Our target was a helix-turn-helix domain-containing protein from Stenotrophomonas.

Target sequence: MEPWAERIEAVLREGRARGLTKTGLAKACGKAQPSISQWFNDNESKPATQMIMADNLIAAARYLGVTPEWIMTGSDWFNRGAEASQPVRMDVSKIAETAKILRTVFERRGVAFDPVEDADVFAEVYALLDQMPVNPSQEANVAFTATVIDLVAKRLERGDGRGSGKQDRGSAGKQVVRKAGVA

Starting binder: SNDYYDWMTLEDIADEYLFGGDPAEAIFFFEKKGYTKDEVLEAKEILKSADPKKDPIETFLEILKEIKNR

Folding the sequences together gives this model.
Amino acid sequence: MEPWAERIEAVLREGRARGLTKTGLAKACGKAQPSISQWFNDNESKPATQMIMADNLIAAARYLGVTPEWIMTGSDWFNRGAEASQPVRMDVSKIAETAKILRTVFERRGVAFDPVEDADVFAEVYALLDQMPVNPSQEANVAFTATVIDLVAKRLERGDGRGSGKQDRGSAGKQVVRKAGVA
Amino acid sequence: SNDYYDWMTLEDIADEYLFGGDPAEAIFFFEKKGYTKDEVLEAKEILKSADPKKDPIETFLEILKEIKNR
């Protein structure tokens, strides 16, 4: 069993009395429970699942109330430097909304959002969303959106070394030189 | 097909039985693990009286093991 699966299983076990189950996790991922069992168990022919898909990782994080980064690494942005840290308990709806917002903003820039590699931006947007008033004004929502767009732009300018253009899904890397000439 | 259930432990079968969709299929896999249908049904009935704040899967399996060992 992979370390990310061990962490998922530990949270499920800790939360069983609160209603966390492999069946519930499977429903959250849109899967039958036997498919989830492959994450945790070998059978006679094959080892347990080695890599989790991003959609499943985000759904699992939301169901468990933990960060995707913690599931994958055992650490997260909120607990940097802690070895074998306990997960930060997070609001499930805010995890889902943070992920949705970031996927949308990243996709508009032609870059796939990676909840592990982009965990710093995830943490910042989650914190901003957590600080929003219960019934935010339209002005507050516009300001939030503008802040998120700016954070993503700065993140991509600063930490855009992912794959160095070999997985460039747009002309962003090529047009950087041309954009600098225009500006 | 049956390859899905080759991945499941006794604990996973109990999770599916207690919280999933098809109790007949879960009972079939308990039978493959050496339990009778009557033992499984008795364990679920006893679970109804157990502390609802305890881990229901772990409690069910403890009850099932006790019944089997009678």

Every structure and binding verdict here is a prediction from a modelled interface, not a measurement.

## Variant 1

We began with three binder substitutions: tyrosine 4 to phenylalanine, aspartate 12 to glutamate and glycine 20 to phenylalanine. The modelled interaction got much weaker, with no reliable pose. Asp12 had formed a salt bridge with target Lys22 and hydrogen bonds to target Ser37 and Asn41. Glutamate kept the charge but may have been too long.

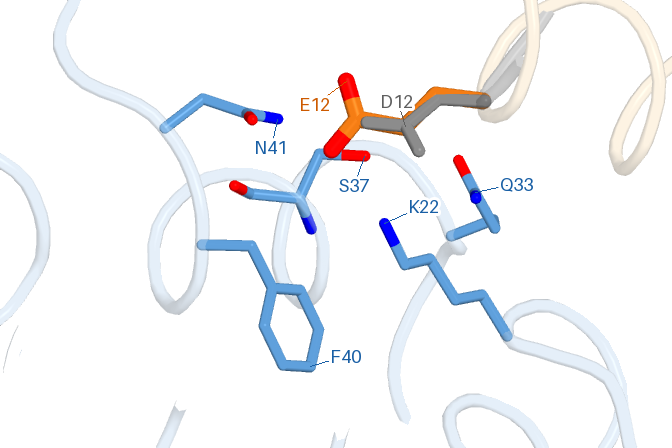
Aspartate 12 to glutamate, overlaid on the earlier pose near target Lys22, Ser37 and Asn41, with the old side chain gray, the new orange and the target blue. Only one of the repeated predictions is pictured each time, with dashes for its possible hydrogen bonds; the text counts only contacts that most of the models share.

## Variant 2

Tyrosine 4 to glutamine, threonine 9 to glutamine and glycine 20 to tyrosine were predicted to be highly damaging. Tyr4 had rested against target Pro34, while Thr9 and Gly20 only grazed the target. The new pose was too uncertain to reveal a cause.

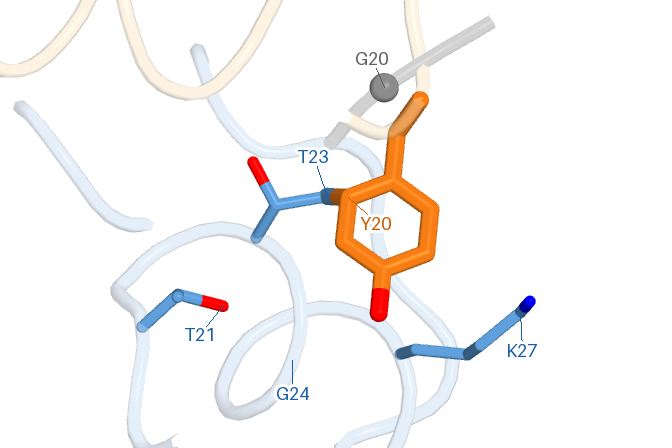
Glycine 20 to tyrosine, near target Thr21 and Thr23.

## Variant 3

Next came aspartate 15 to proline and lysine 53 to arginine, which scored far below the working design and gave no dependable pose. Asp15, in the binder's second helix, had hydrogen-bonded to the backbone of target Lys22 and Thr23. Proline cannot make those side-chain bonds and tends to disrupt helices, making it the likelier culprit.

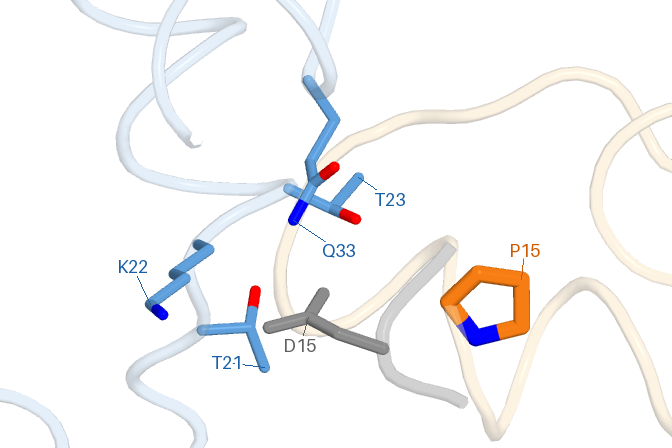
Aspartate 15 to proline, overlaid on the earlier pose near target Lys22 and Thr23.

## Variant 4

With tyrosine 5 to arginine, proline 56 to lysine and glutamate 58 to arginine, the design was expected to be a weaker binder. Its placement was uncertain, but Tyr5's ring had lain against target Pro34, and the added positive charges might have repelled target Arg16.

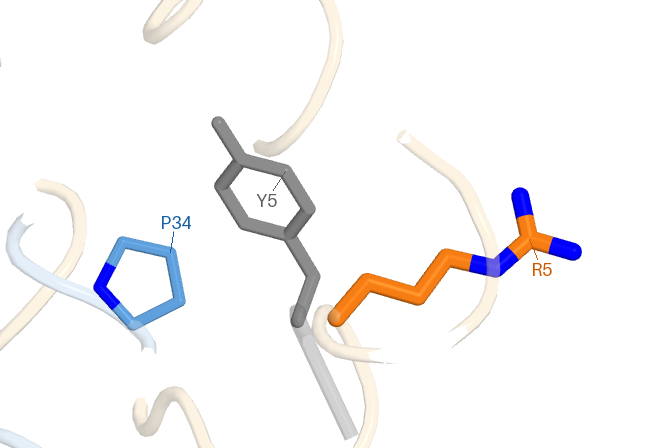
Tyrosine 5 to arginine, beside target Pro34.

## Variant 5

Aspartate 12 to threonine, phenylalanine 19 to lysine and aspartate 55 to glutamine were predicted to be strongly deleterious. No convincing pose emerged. The acids that paired with target Lys22 and Arg16 were gone, as was the ring covering target Thr21 and Thr23, and any of these losses could have mattered.

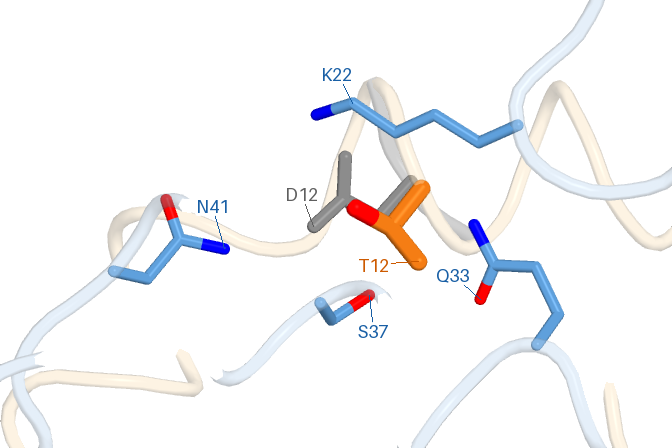
Aspartate 12 to threonine, overlaid on the earlier pose near target Lys22 and Asn41.

## Variant 6

The modelled interaction weakened sharply with aspartate 15 to glutamate, phenylalanine 19 to aspartate and lysine 53 to aspartate. Without a trustworthy pose, we can only infer that the longer acid misfitted Asp15's hydrogen-bonding site, or that a charge poorly replaced Phe19's ring.

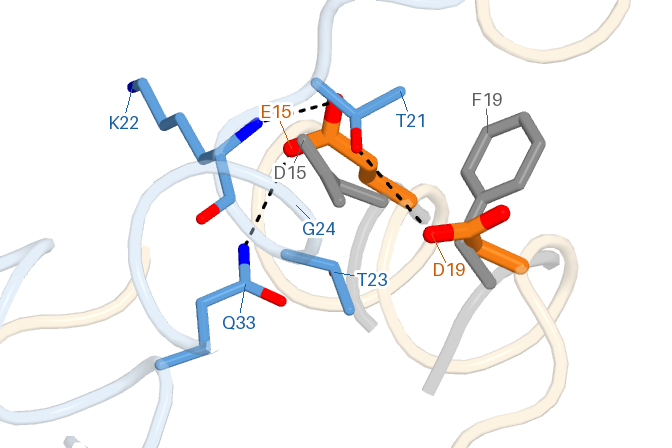
Aspartate 15 to glutamate and phenylalanine 19 to aspartate, near target Thr21, Lys22 and Thr23.

## Variant 7

Aspartate 12 to leucine with aspartate 55 to lysine was expected to give a far weaker binder. The pose was unresolved, but leucine could not reproduce Asp12's polar bonds, and lysine put a like charge where Asp55 had met target Arg16.

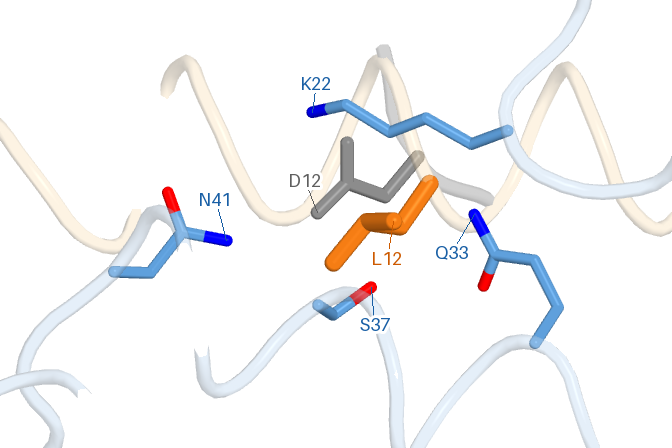
Aspartate 12 to leucine, overlaid on the earlier pose near target Lys22 and Ser37.

## Variant 8

Aspartate 6 to asparagine, lysine 53 to leucine and aspartate 55 to methionine scored below the working design, without a reliable pose. Asp6 and Lys53 had only skimmed the target, so suspicion fell on losing the loop residue Asp55 and its salt bridge.

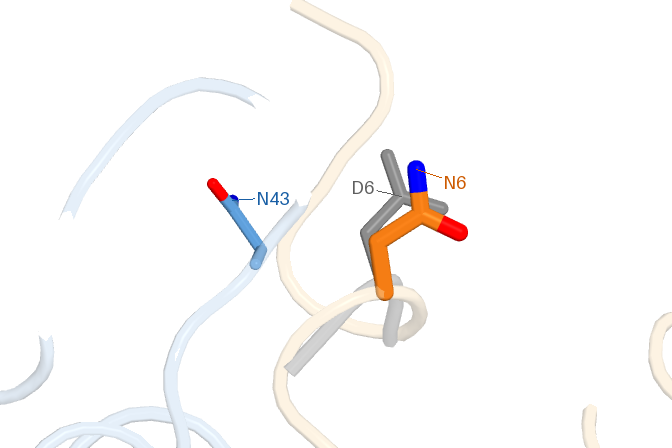
Aspartate 6 to asparagine, beside target Asn43.

## Variant 9

This variant combined aspartate 12 to asparagine, glycine 20 to methionine and proline 56 to asparagine. It was predicted to be very damaging and could not be placed confidently. Asparagine kept Asp12's shape, so the charge facing target Lys22 may have counted, though the other substitutions clouded that reading.

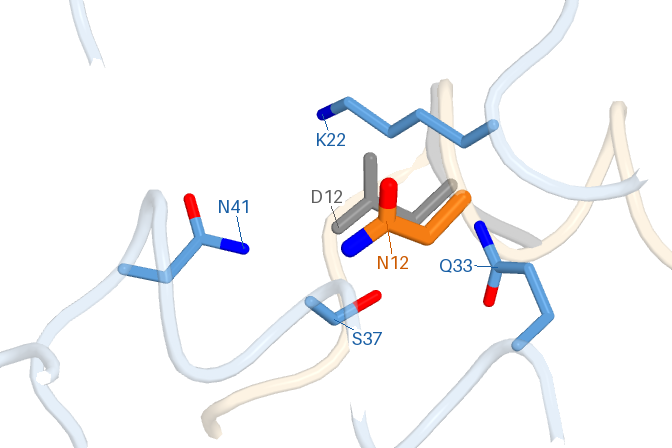
Aspartate 12 to asparagine, overlaid on the earlier pose near target Lys22 and Asn41.

## Variant 10

After tyrosine 4 to histidine, methionine 8 to leucine and aspartate 55 to tryptophan, the modelled interaction got weaker. Two residues touching target Pro34 had changed, along with a partner of target Arg16, and the uncertain pose could not separate their effects.

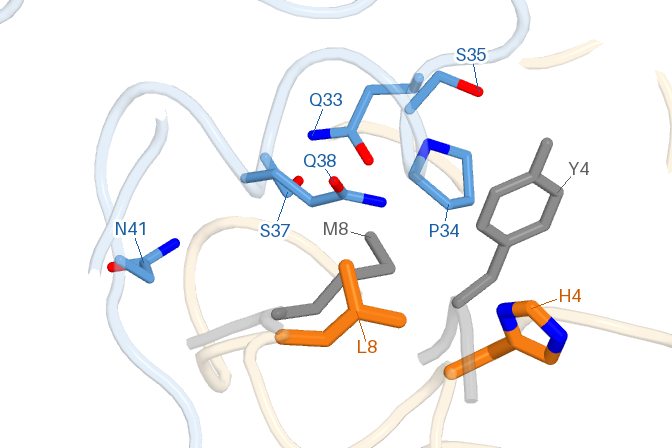
Methionine 8 to leucine and tyrosine 4 to histidine, near target Gln33 and Pro34.

## Variant 11

Tyrosine 4 to aspartate and glutamate 16 to glycine were predicted to be highly advantageous, and this became the working design. Asp4 still touched target Pro34, so a ring was unnecessary there. Glu16 had only brushed target Thr23 and Gln33, whereas Gly16 made a backbone hydrogen bond to Thr23. Removing the glutamate perhaps let the helix settle closer, though neither substitution was tested alone.

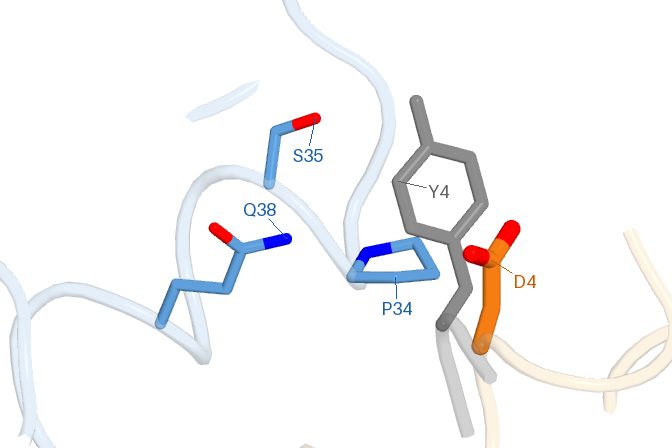
Tyrosine 4 to aspartate, near target Pro34, Ser35 and Gln38.

## Variant 12

Aspartate 3 to glutamate with phenylalanine 19 to alanine scored far below the new working design. Binder position 3 had no lasting contact either way. Ala19 touched target Thr23 instead of Thr21, and binder Asp15 lost its backbone hydrogen bond to Thr23, suggesting that the ring had steadied this region.

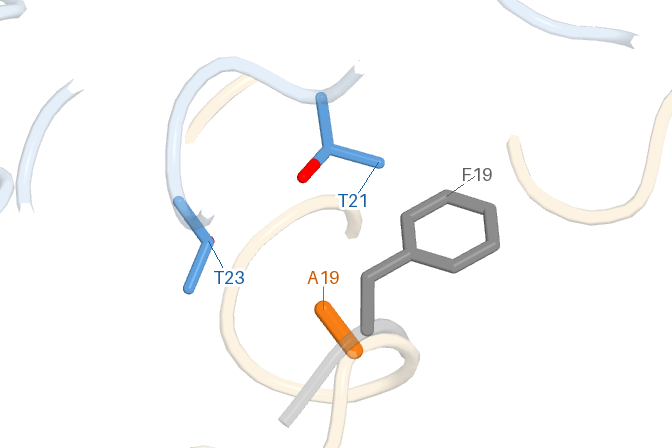
Phenylalanine 19 to alanine, beside target Thr21 and Thr23.

## Variant 13

Methionine 8 to leucine and phenylalanine 19 to methionine made for a much weaker expected binder, with no dependable pose. Met8 had lain against target Gln33 and Pro34, and Phe19 against target Thr21. Both replacements were hydrophobic, so shape may have mattered.

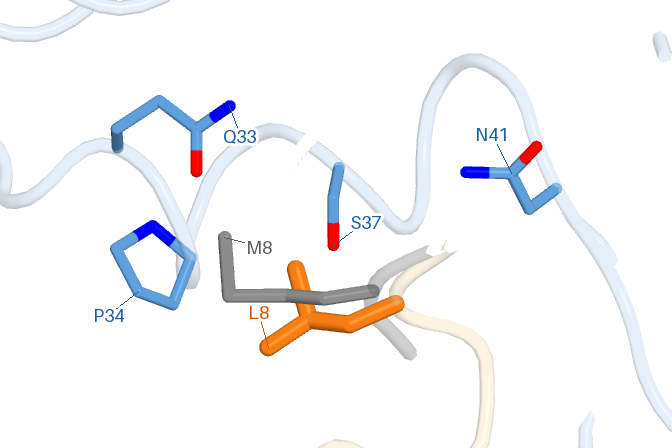
Methionine 8 to leucine, near target Gln33 and Pro34.

## Variant 14

Tryptophan 7 to phenylalanine, glycine 16 to tyrosine and phenylalanine 19 to alanine were together predicted to be neutral, leaving the working design unchanged. Phe7 kept the backbone bond to target Asn41 and reached Ser37, while Tyr16 added contact with target Gln33. But binder Asp4 left target Pro34, and Asp15 again lost its backbone bond. Gains and losses may have cancelled.

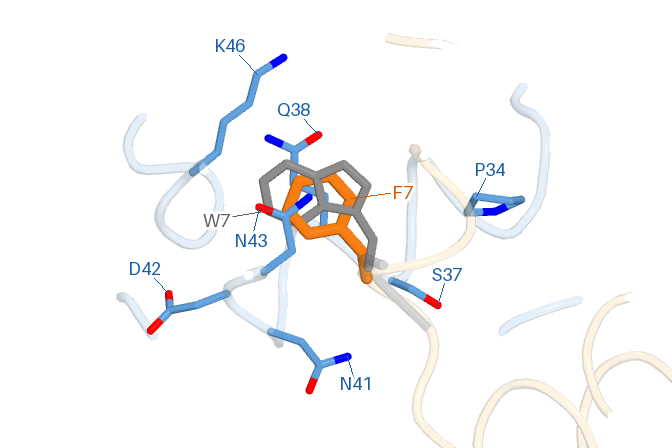
Tryptophan 7 to phenylalanine, among target Ser37, Gln38, Asn41 and Lys46.

## Variant 15

Tryptophan 7 to phenylalanine and glycine 16 to tyrosine returned, now with phenylalanine 29 to leucine. The combination was predicted to be beneficial and became the working design.

Phe7, in the binder's first helix, kept the tryptophan's contacts and added target Ser37. Tyr16 retained the backbone bond to target Thr23 and lay against Gln33 and Pro34, a natural partner for an aromatic ring. Leu29 gave up Phe29's contact with that proline, while binder Tyr5 gained one. The edge over the previous variant could have come from keeping Phe19, introducing Leu29, or both.

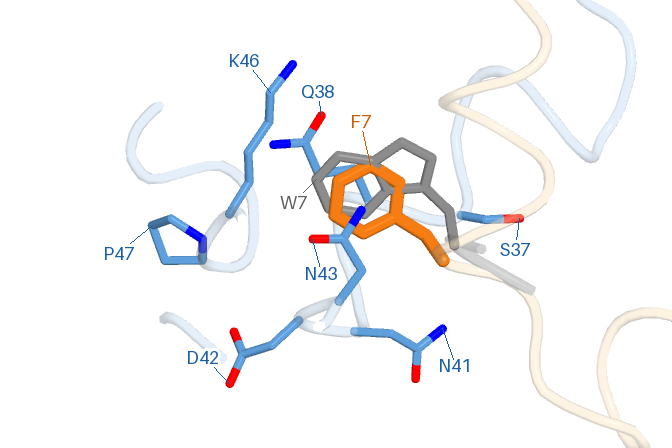
Tryptophan 7 to phenylalanine, among target Ser37, Asn41, Asn43 and Lys46.

## Variant 16

Tyrosine 5 to phenylalanine, phenylalanine 7 to methionine and glutamate 58 to aspartate greatly weakened the modelled interaction. Met7 no longer reached target Ser37, and binder residues 5 and 16 both left target Pro34. Asp58 gained a salt bridge to target Arg16, apparently too little to compensate.

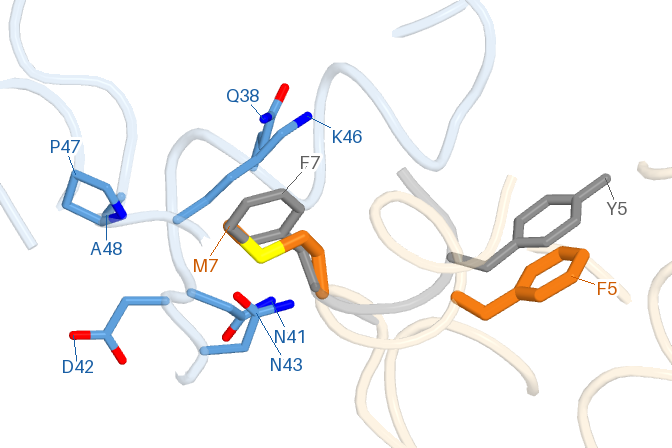
Phenylalanine 7 to methionine and tyrosine 5 to phenylalanine, with target Gln38, Asn41 and Lys46.

## Variant 17

Threonine 9 to histidine, glutamate 11 to asparagine and aspartate 55 to phenylalanine were predicted to be severely deleterious. Glu11 and Asp55 had both formed salt bridges with target Arg16, which their neutral replacements could not. A new bridge from binder Glu58, and His9's contact with target Asn41, seemingly fell short.

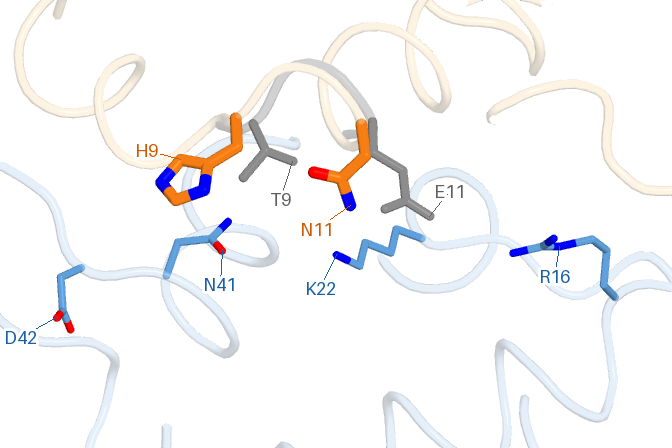
Threonine 9 to histidine and glutamate 11 to asparagine, near target Arg16, Lys22 and Asn41.

## Variant 18

Tyrosine 16 to isoleucine with glutamate 58 to arginine scored far below the working design. Ile16 still touched target Gln33 but lost Pro34 and the backbone bond to Thr23, perhaps because its branched side chain fitted poorly. Arg58 made no lasting contact, although its reversed charge could have contributed.

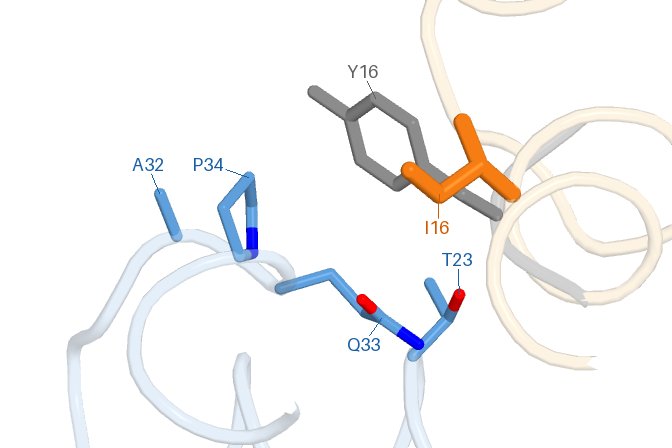
Tyrosine 16 to isoleucine, near target Thr23, Gln33 and Pro34.

## What the target wanted

The best design was variant 15, carrying Asp4, Phe7, Tyr16 and Leu29. It was expected to be a far stronger binder than the start, with a confidently modelled interface.

Final binder: SNDDYDFMTLEDIADYYLFGGDPAEAIFLFEKKGYTKDEVLEAKEILKSADPKKDPIETFLEILKEIKNR

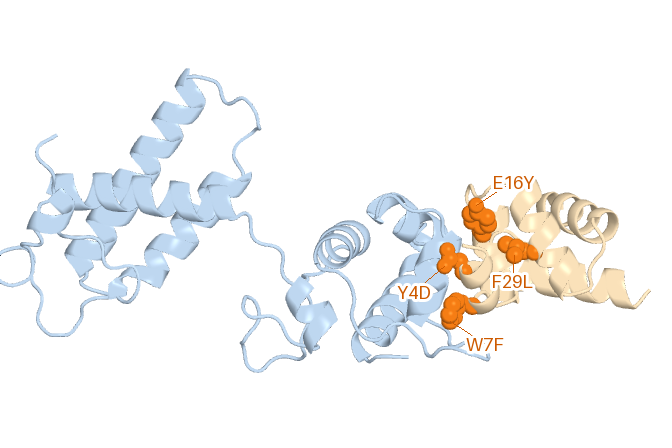
The final complex, with the target pale blue, the binder pale orange and side chains differing from the start as orange spheres.

Because substitutions always came in groups, these lessons remain inferences. The predictions favored a core of binder acids: Glu11 and Asp55 for target Arg16, Asp12 for target Lys22 and Asn41, and Asp15 for the target backbone at Lys22 and Thr23.

Around that core, they favored an aromatic ring at binder position 7, against target Ser37, Gln38 and the Asn41 to Lys46 loop, and Phe19 on target Thr21. Binder Asp4, Tyr5, Met8 and Tyr16 gathered around target Pro34, with position 16 also offering a backbone bond to target Thr23.

They argued against neutralizing the core acids, lengthening Asp12 or Asp15, placing positive charge near target Arg16, replacing binder Gly20 with something bulky, or putting isoleucine at binder position 16.